The target is an aminoglycoside phosphotransferase from Streptacidiphilus.

Target sequence: MTTQLGDDAHYVDTTARLFGWLVDWQESGRLLLRRGEWVAQVHFSASRAFVRSLVHGPARESRELGLTETIKLLEREGFPVPRLGS

Starting minibinder: SKRAALEAMIENFKRNIREYFPKYRSLYEFYRRNGIDFEEFTLENAREILEKLRKAKKEFKKEISKFSSAEIKLFILIDRFRERLQELMDQ

This is the structural model for those sequences.
Amino acid sequence: MTTQLGDDAHYVDTTARLFGWLVDWQESGRLLLRRGEWVAQVHFSASRAFVRSLVHGPARESRELGLTETIKLLEREGFPVPRLGS
Amino acid sequence: SKRAALEAMIENFKRNIREYFPKYRSLYEFYRRNGIDFEEFTLENAREILEKLRKAKKEFKKEISKFSSAEIKLFILIDRFRERLQELMDQ
Repeated sequence: MTTQLGDDAHYVDTTARLFGWLVDWQESGRLLLRRGEWVAQVHFSASRAFVRSLVHGPARESRELGLTETIKLLEREGFPVPRLGS
Repeated sequence: SKRAALEAMIENFKRNIREYFPKYRSLYEFYRRNGIDFEEFTLENAREILEKLRKAKKEFKKEISKFSSAEIKLFILIDRFRERLQELMDQ
């Protein structure tokens, strides 16, 4: 991934990392984020602007989130996660 | 344990900040001017660091025109991390 990010890609990536999500930039330019039972696949345009997130949680319901909702999810579900073994 | 989880959260925060601050010199210098050194951040001194971060918001607003959009977003994220860590420590 390039170190010169668009504002949205940088914002989502930085939020995820600071709040403890596993971050996996895919070859397609999509961002796969994981924390506990949460999985978010974030789509960006060619200019790296946010398009949508497709998110699955513990309830297994799939939801489409906008940027603001994605950021709030990352902040909310990133803390705390007990370490009960590796 | 809750203590171990909080320590891991702080260490994760520090590791990521270490990667980001070389790119965001103005923001790094802002925190240093306000007496904040994230390398010294531990669970033991967390309340002191969090209080300094809370007080720095007023100073940041006075200087906000000096920061890029990315720096402003990072400041906001750090402030939200501050709020969340404080909340968890108070539980």

All structures and binding changes described here are computational predictions, and none has been checked by experiment.

## Design 1: N12L, Y20K, L77M

Together, N12L, Y20K and L77M are expected to reduce affinity sharply. In the template, here the starting binder, N12 on helix 1 hydrogen-bonds to the backbone of target R17 and Y20 rests on target T14 and L18. On helix 4, L77 meets target Y11, T14 and T15. The variant cannot be placed reliably, and no single substitution can be blamed.

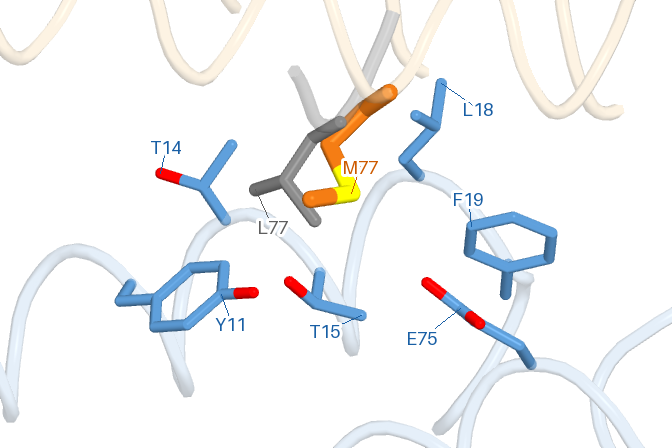
L77M near target Y11, T14 and T15, with the old side chain gray, the new one orange and target residues blue. The close-ups each come from a single predicted structure, whose polar contacts are dashed; the text follows the consensus of the predictions, so the two can differ.

## Design 2: Y20K, L74K

With Y20K and L74K, the design is expected to be a much weaker binder. Template Y20 covers target T14 and L18, which L74 on helix 4 just grazes. No dependable binding mode emerges, perhaps because the lysines bring charge to a largely nonpolar patch.

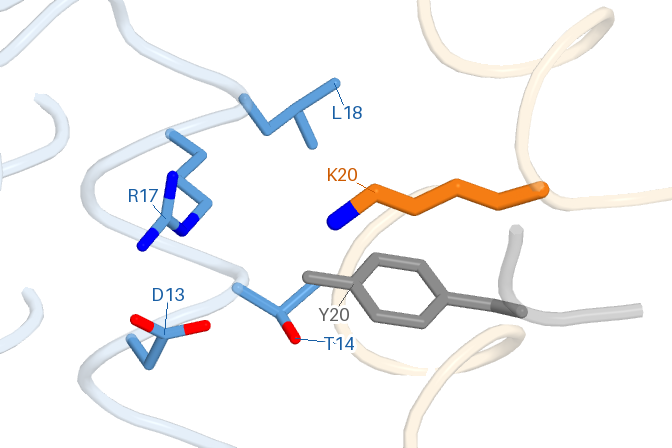
Y20K beside target T14 and L18.

## Design 3: N12L

N12L alone is expected to reduce affinity. Leucine reaches target G20 and F79 but cannot reproduce the hydrogen bond to the backbone of target R17. The added nonpolar contact apparently does not repay that loss.

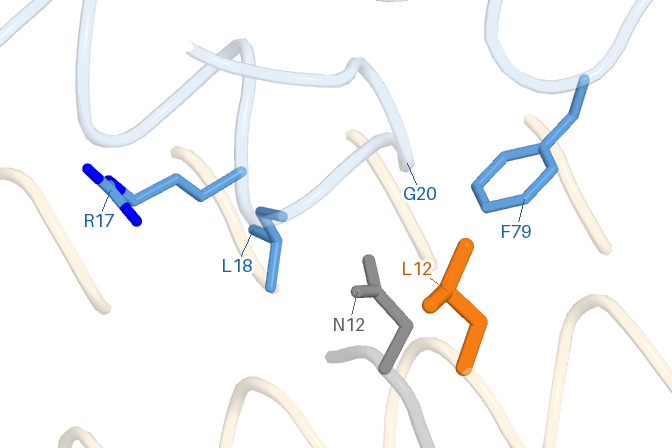
N12L among target R17, G20 and F79.

## Design 4: N16D, A70G

Combining N16D with A70G is expected to reduce affinity greatly. N16 on helix 1 lies against target R17 and bonds to its backbone, while A70 on helix 4 has no stable contact. The variant's position is uncertain. Aspartate lacks the amide's hydrogen-bond donor and glycine tends to destabilize helices, so either could contribute.

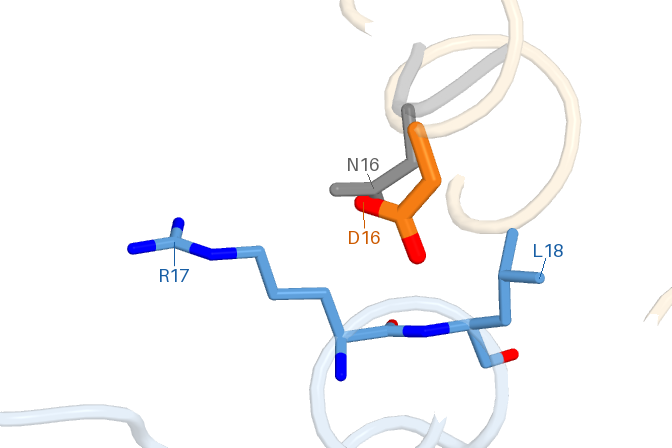
N16D near target R17 and L18, with the variant superimposed on the template's pose.

## Design 5: L77Y

L77Y is expected to give a far weaker binder. The leucine fits against target Y11, T14 and T15, whereas the tyrosine variant finds no convincing placement. The space is probably too confined for an aromatic ring.

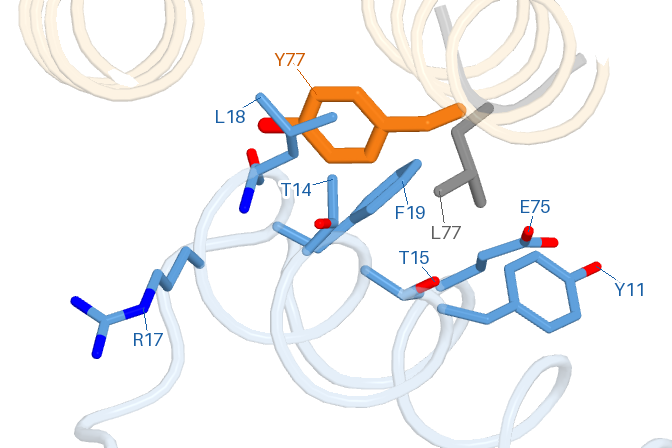
L77Y near target Y11, T14 and T15, with the variant superimposed on the template's pose.

## Design 6: S69K

S69K is expected to leave affinity about the same. Neither side chain at this helix 4 position engages the target consistently, and the substitution is not retained.

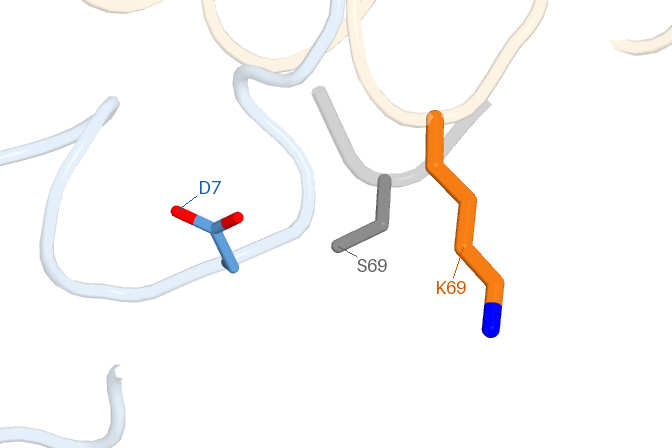
S69K in the vicinity of target D7.

## Design 7: N16Q, L88V

Little change in affinity is expected from N16Q with L88V. Glutamine gives up the backbone hydrogen bond to target R17 but lies against both R17 and L18. On helix 4, the shorter valine loses leucine's contact with target F79. Gains and losses may cancel, and the template stays as it is.

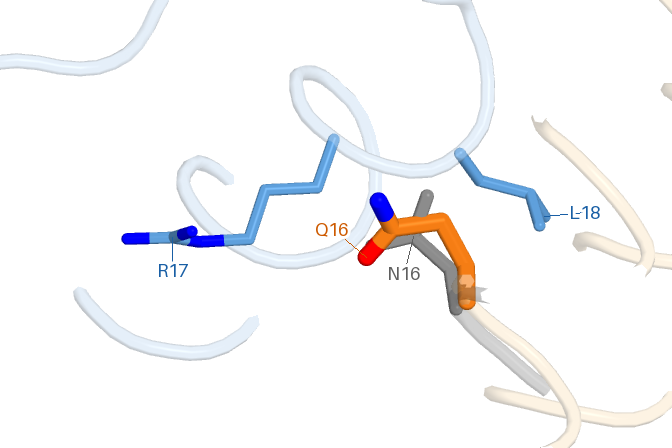
N16Q beside target R17 and L18.

## Design 8: K23E

The K23E design is expected to bind about as well as the template. This helix 1 position has no lasting target contact with either charge, which may explain its indifference. Lysine is kept.

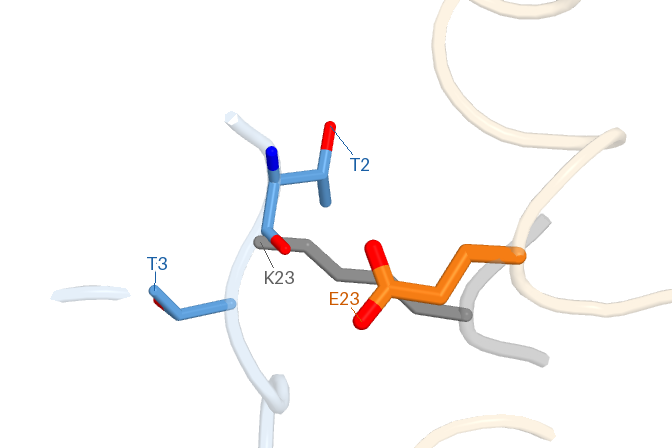
K23E with target T2 and T3.

## Design 9: P22K, Y31F, K57E

P22K, Y31F and K57E are together expected to enhance affinity. They lie on helices 1, 2 and 3, respectively, and none holds a target contact before or after, so contacts do not explain the gain. Removing a proline might steady helix 1, but its effect is not isolated. All three enter the template.

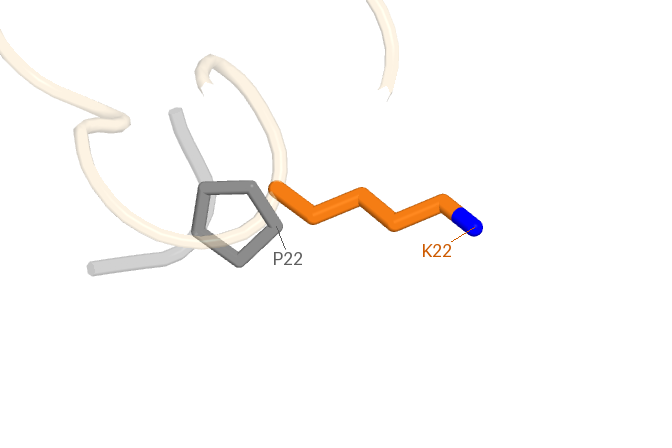
P22K, with no target residue close enough to be drawn.

## Design 10: M9D, N12S

A much weaker binder is expected from M9D with N12S. In the new template, M9 on helix 1 leans on target F79, and N12 bonds to the backbone of target R17 and L18. The variant has no well-defined binding mode. Aspartate is a poor partner for an aromatic face, and serine may be too short to reach the backbone.

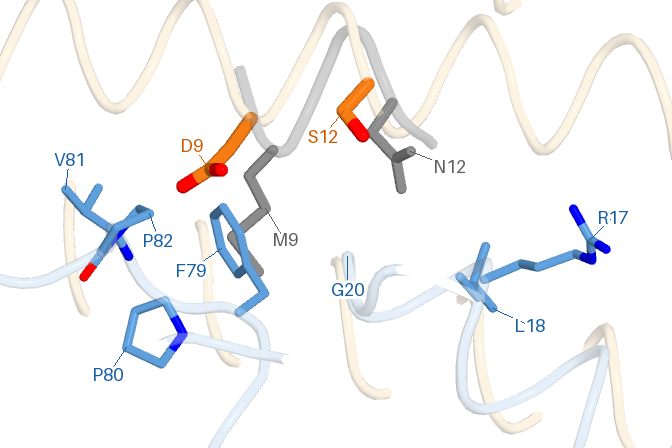
N12S and M9D near target R17, L18 and F79.

## Design 11: N16V

N16V is expected to reduce affinity. Valine touches target R17 and L18 but forfeits the backbone hydrogen bond, and binder Y20 loses its contact with target L18. Glutamine also lacked that bond in design 7 without an evident net cost, so valine's branched shape and the disturbance of Y20 may matter as well.

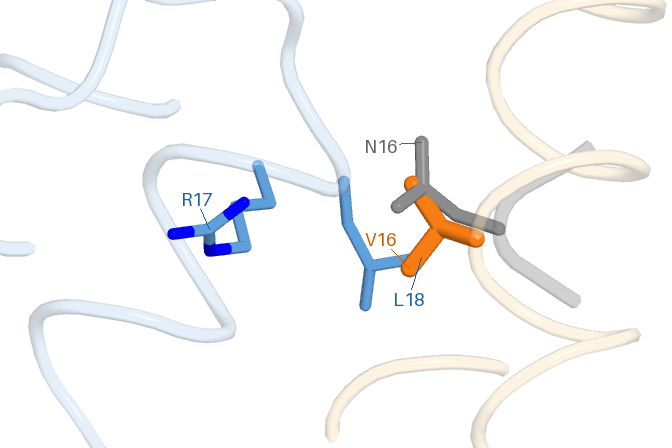
N16V beside target R17 and L18.

## Design 12: N16W, Y20S, R84E

The combination of N16W, Y20S and R84E is expected to reduce affinity substantially. Tryptophan trades the bond to target R17 for hydrogen bonding to T14 and lies over R17 and L18. Serine leaves target L18 and scarcely reaches T14. On helix 4, R84 rests on target F19 and bonds to the backbone of R76, whereas glutamate only skims F19 and F79.

Binder K73 gains contacts with target G6 and Y11, and binder F81 with target L18. These additions apparently cannot offset the losses.

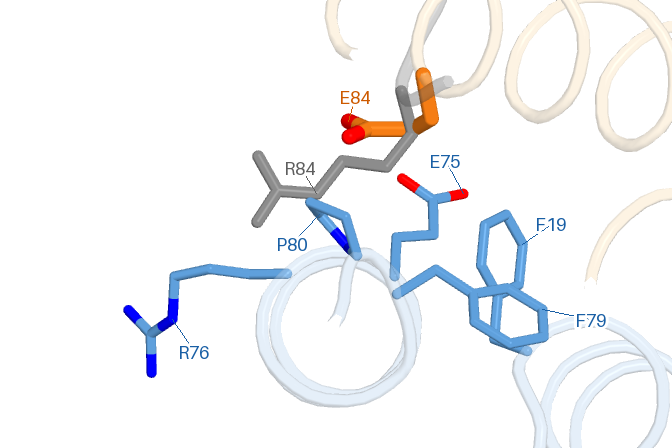
R84E among target F19, R76 and F79.

## Design 13: K2E, M9F, Y24D

With K2E, M9F and Y24D, the design is expected to be a weaker binder. Position 2 on helix 1 stays out of contact. Phenylalanine extends methionine's contact with target F79 to F19 and P80, and binder L6 also reaches F79. In the loop after helix 1, aspartate loses Y24's faint contact with target H10. The contacts give no clear reason for the decline.

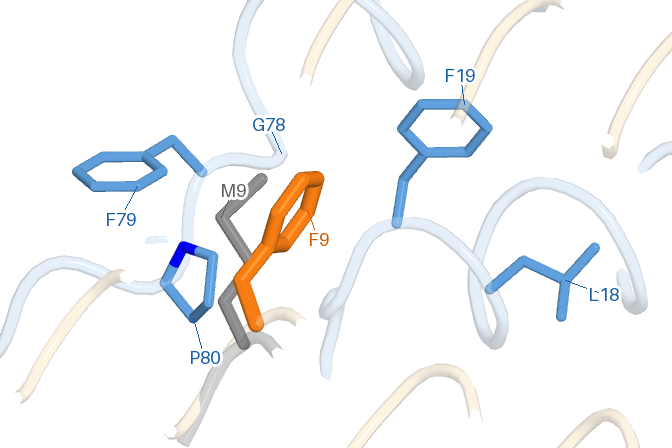
M9F near target F19, F79 and P80.

## Design 14: N12D

N12D by itself is expected to reduce affinity severely. The template's asparagine bonds to the backbone of target R17 and L18, while the aspartate variant cannot be positioned with confidence. The side chains are nearly the same size, so the likely cause is a negative charge replacing a donor to backbone carbonyls. Leucine also lacks that donor.

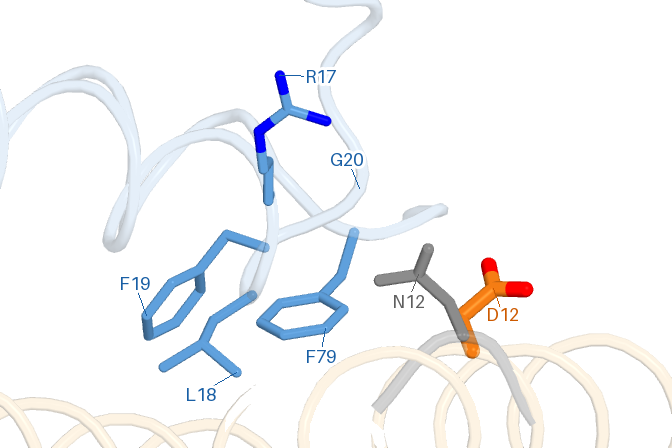
N12D beside target R17 and L18.

## Design 15: R84Y

A far weaker binder is expected with R84Y. Arginine lies along target F19 and bonds to the backbone of R76, and without it no reliable complex is predicted. Tyrosine's rigid ring probably cannot match that combination of reach and hydrogen bonding, which glutamate also fails to supply.

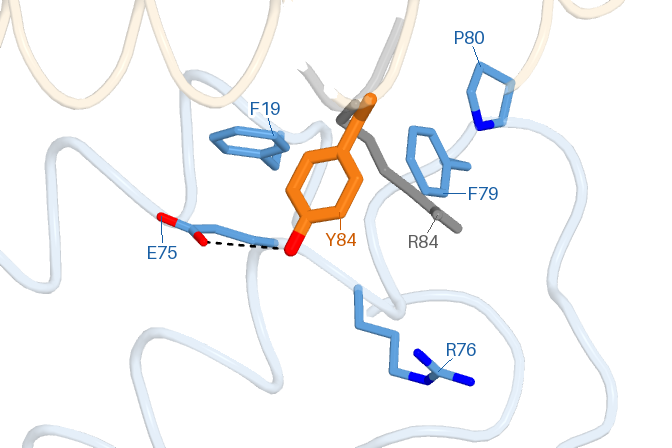
R84Y near target F19 and R76.

## Design 16: L74A

L74A is expected to reduce affinity markedly. Alanine loses only a glancing contact with target T14 and L18, while binder K73 gains one with target Y11. So small a change hardly explains the result. Leucine may instead support the binder's own core or neighbouring interface residues.

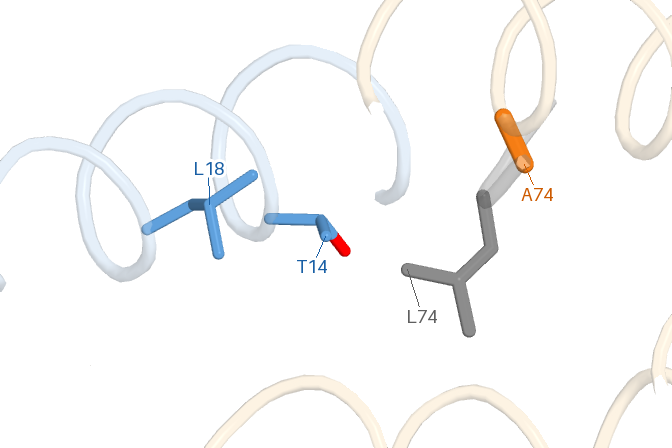
L74A near target T14 and L18.

## Design 17: Y20E, L74I

Pairing Y20E with L74I is expected to yield a much weaker binder. Glutamate leaves target L18 and only brushes T14, and isoleucine loses leucine's light contact with both. The binder shifts, bringing its K73 against target Y11 and its L77 against target L18. Losing the aromatic ring and reshaping position 74 could each unsettle the fit.

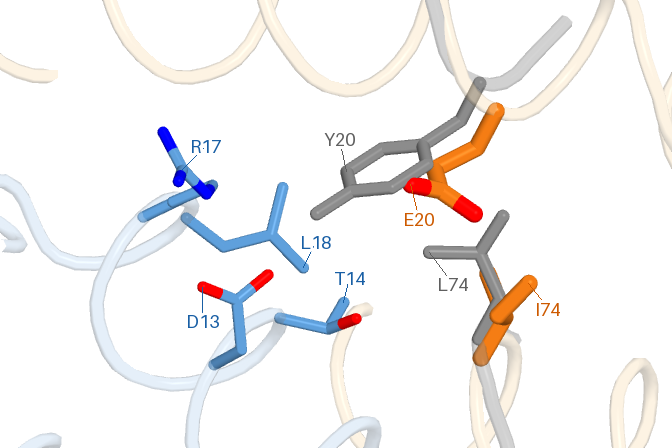
Y20E and L74I near target T14 and L18.

## Design 18: K73R, Q86L

K73R with Q86L, both on helix 4, is expected to enhance affinity. Where lysine hardly reaches target D7, arginine bonds to its backbone and lies against D7 and Y11. Position 86 has no steady contact in either form. The broad guanidinium group is a plausible source of the gain, although the pair is not separated. Both substitutions join the template.

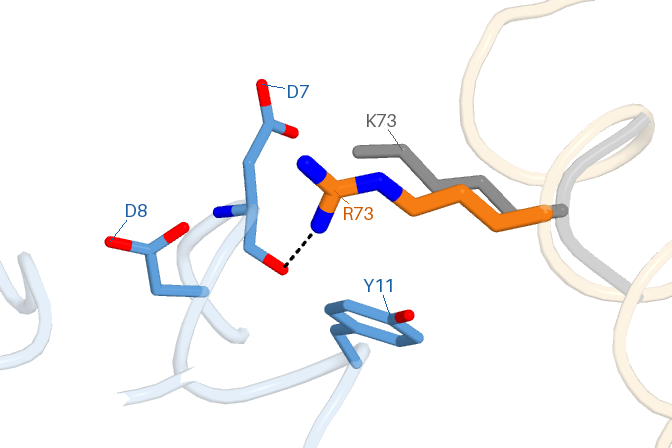
K73R beside target D7 and Y11.

## Design 19: L77I

The L77I design is expected to be a stronger binder. Isoleucine keeps the contacts with target Y11, T14 and T15 and adds L18. Binder Y20 gains a hydrogen bond to target T14, and binder R73 reaches target H10. In exchange, binder I17 leaves target L18 and Y24 loses a hydrogen bond to H10. Branching nearer the backbone seems to improve the fit without tyrosine's bulk, and L77I is carried forward.

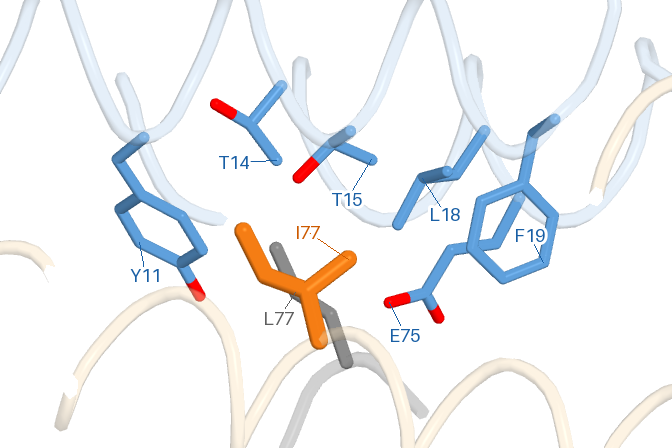
L77I among target Y11, T14, T15 and L18.

## What the target favors

Design 19 is the best overall and is expected to be a much stronger binder than the starting sequence. It carries P22K, Y31F, K57E, K73R, L77I and Q86L.

Final sequence: SKRAALEAMIENFKRNIREYFKKYRSLYEFFRRNGIDFEEFTLENAREILEKLRKAEKEFKKEISKFSSAEIRLFIIIDRFRERLLELMDQ

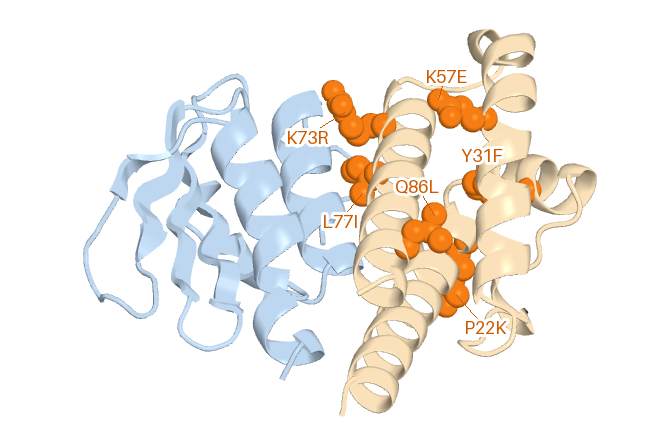
The final complex, with the target pale blue, the binder pale orange and side chains that differ from the start as orange spheres.

The predictions favor nonpolar contact with the target helix running from Y11 to F19, supplied by binder helices 1 and 4. Position 77 suits a compact aliphatic residue, preferably isoleucine. Y20 covers target T14 and L18, and every design replacing it fares much worse, though always with other substitutions present. Binder F13 and F81 meet target L18 and F19, respectively, while M9 and L88 flank target F79.

Polar side chains mainly address the target's backbone. The predictions favor asparagine at binder position 12, an amide at 16, arginine at 84 and, less certainly, arginine at 73. Binder R80, never varied, forms a salt bridge with target E75.

The predictions argue against aspartate or leucine at 12, valine at 16, tyrosine at 77 or 84, and small or charged residues at 20. They also favor keeping L74, despite how little it touches the target.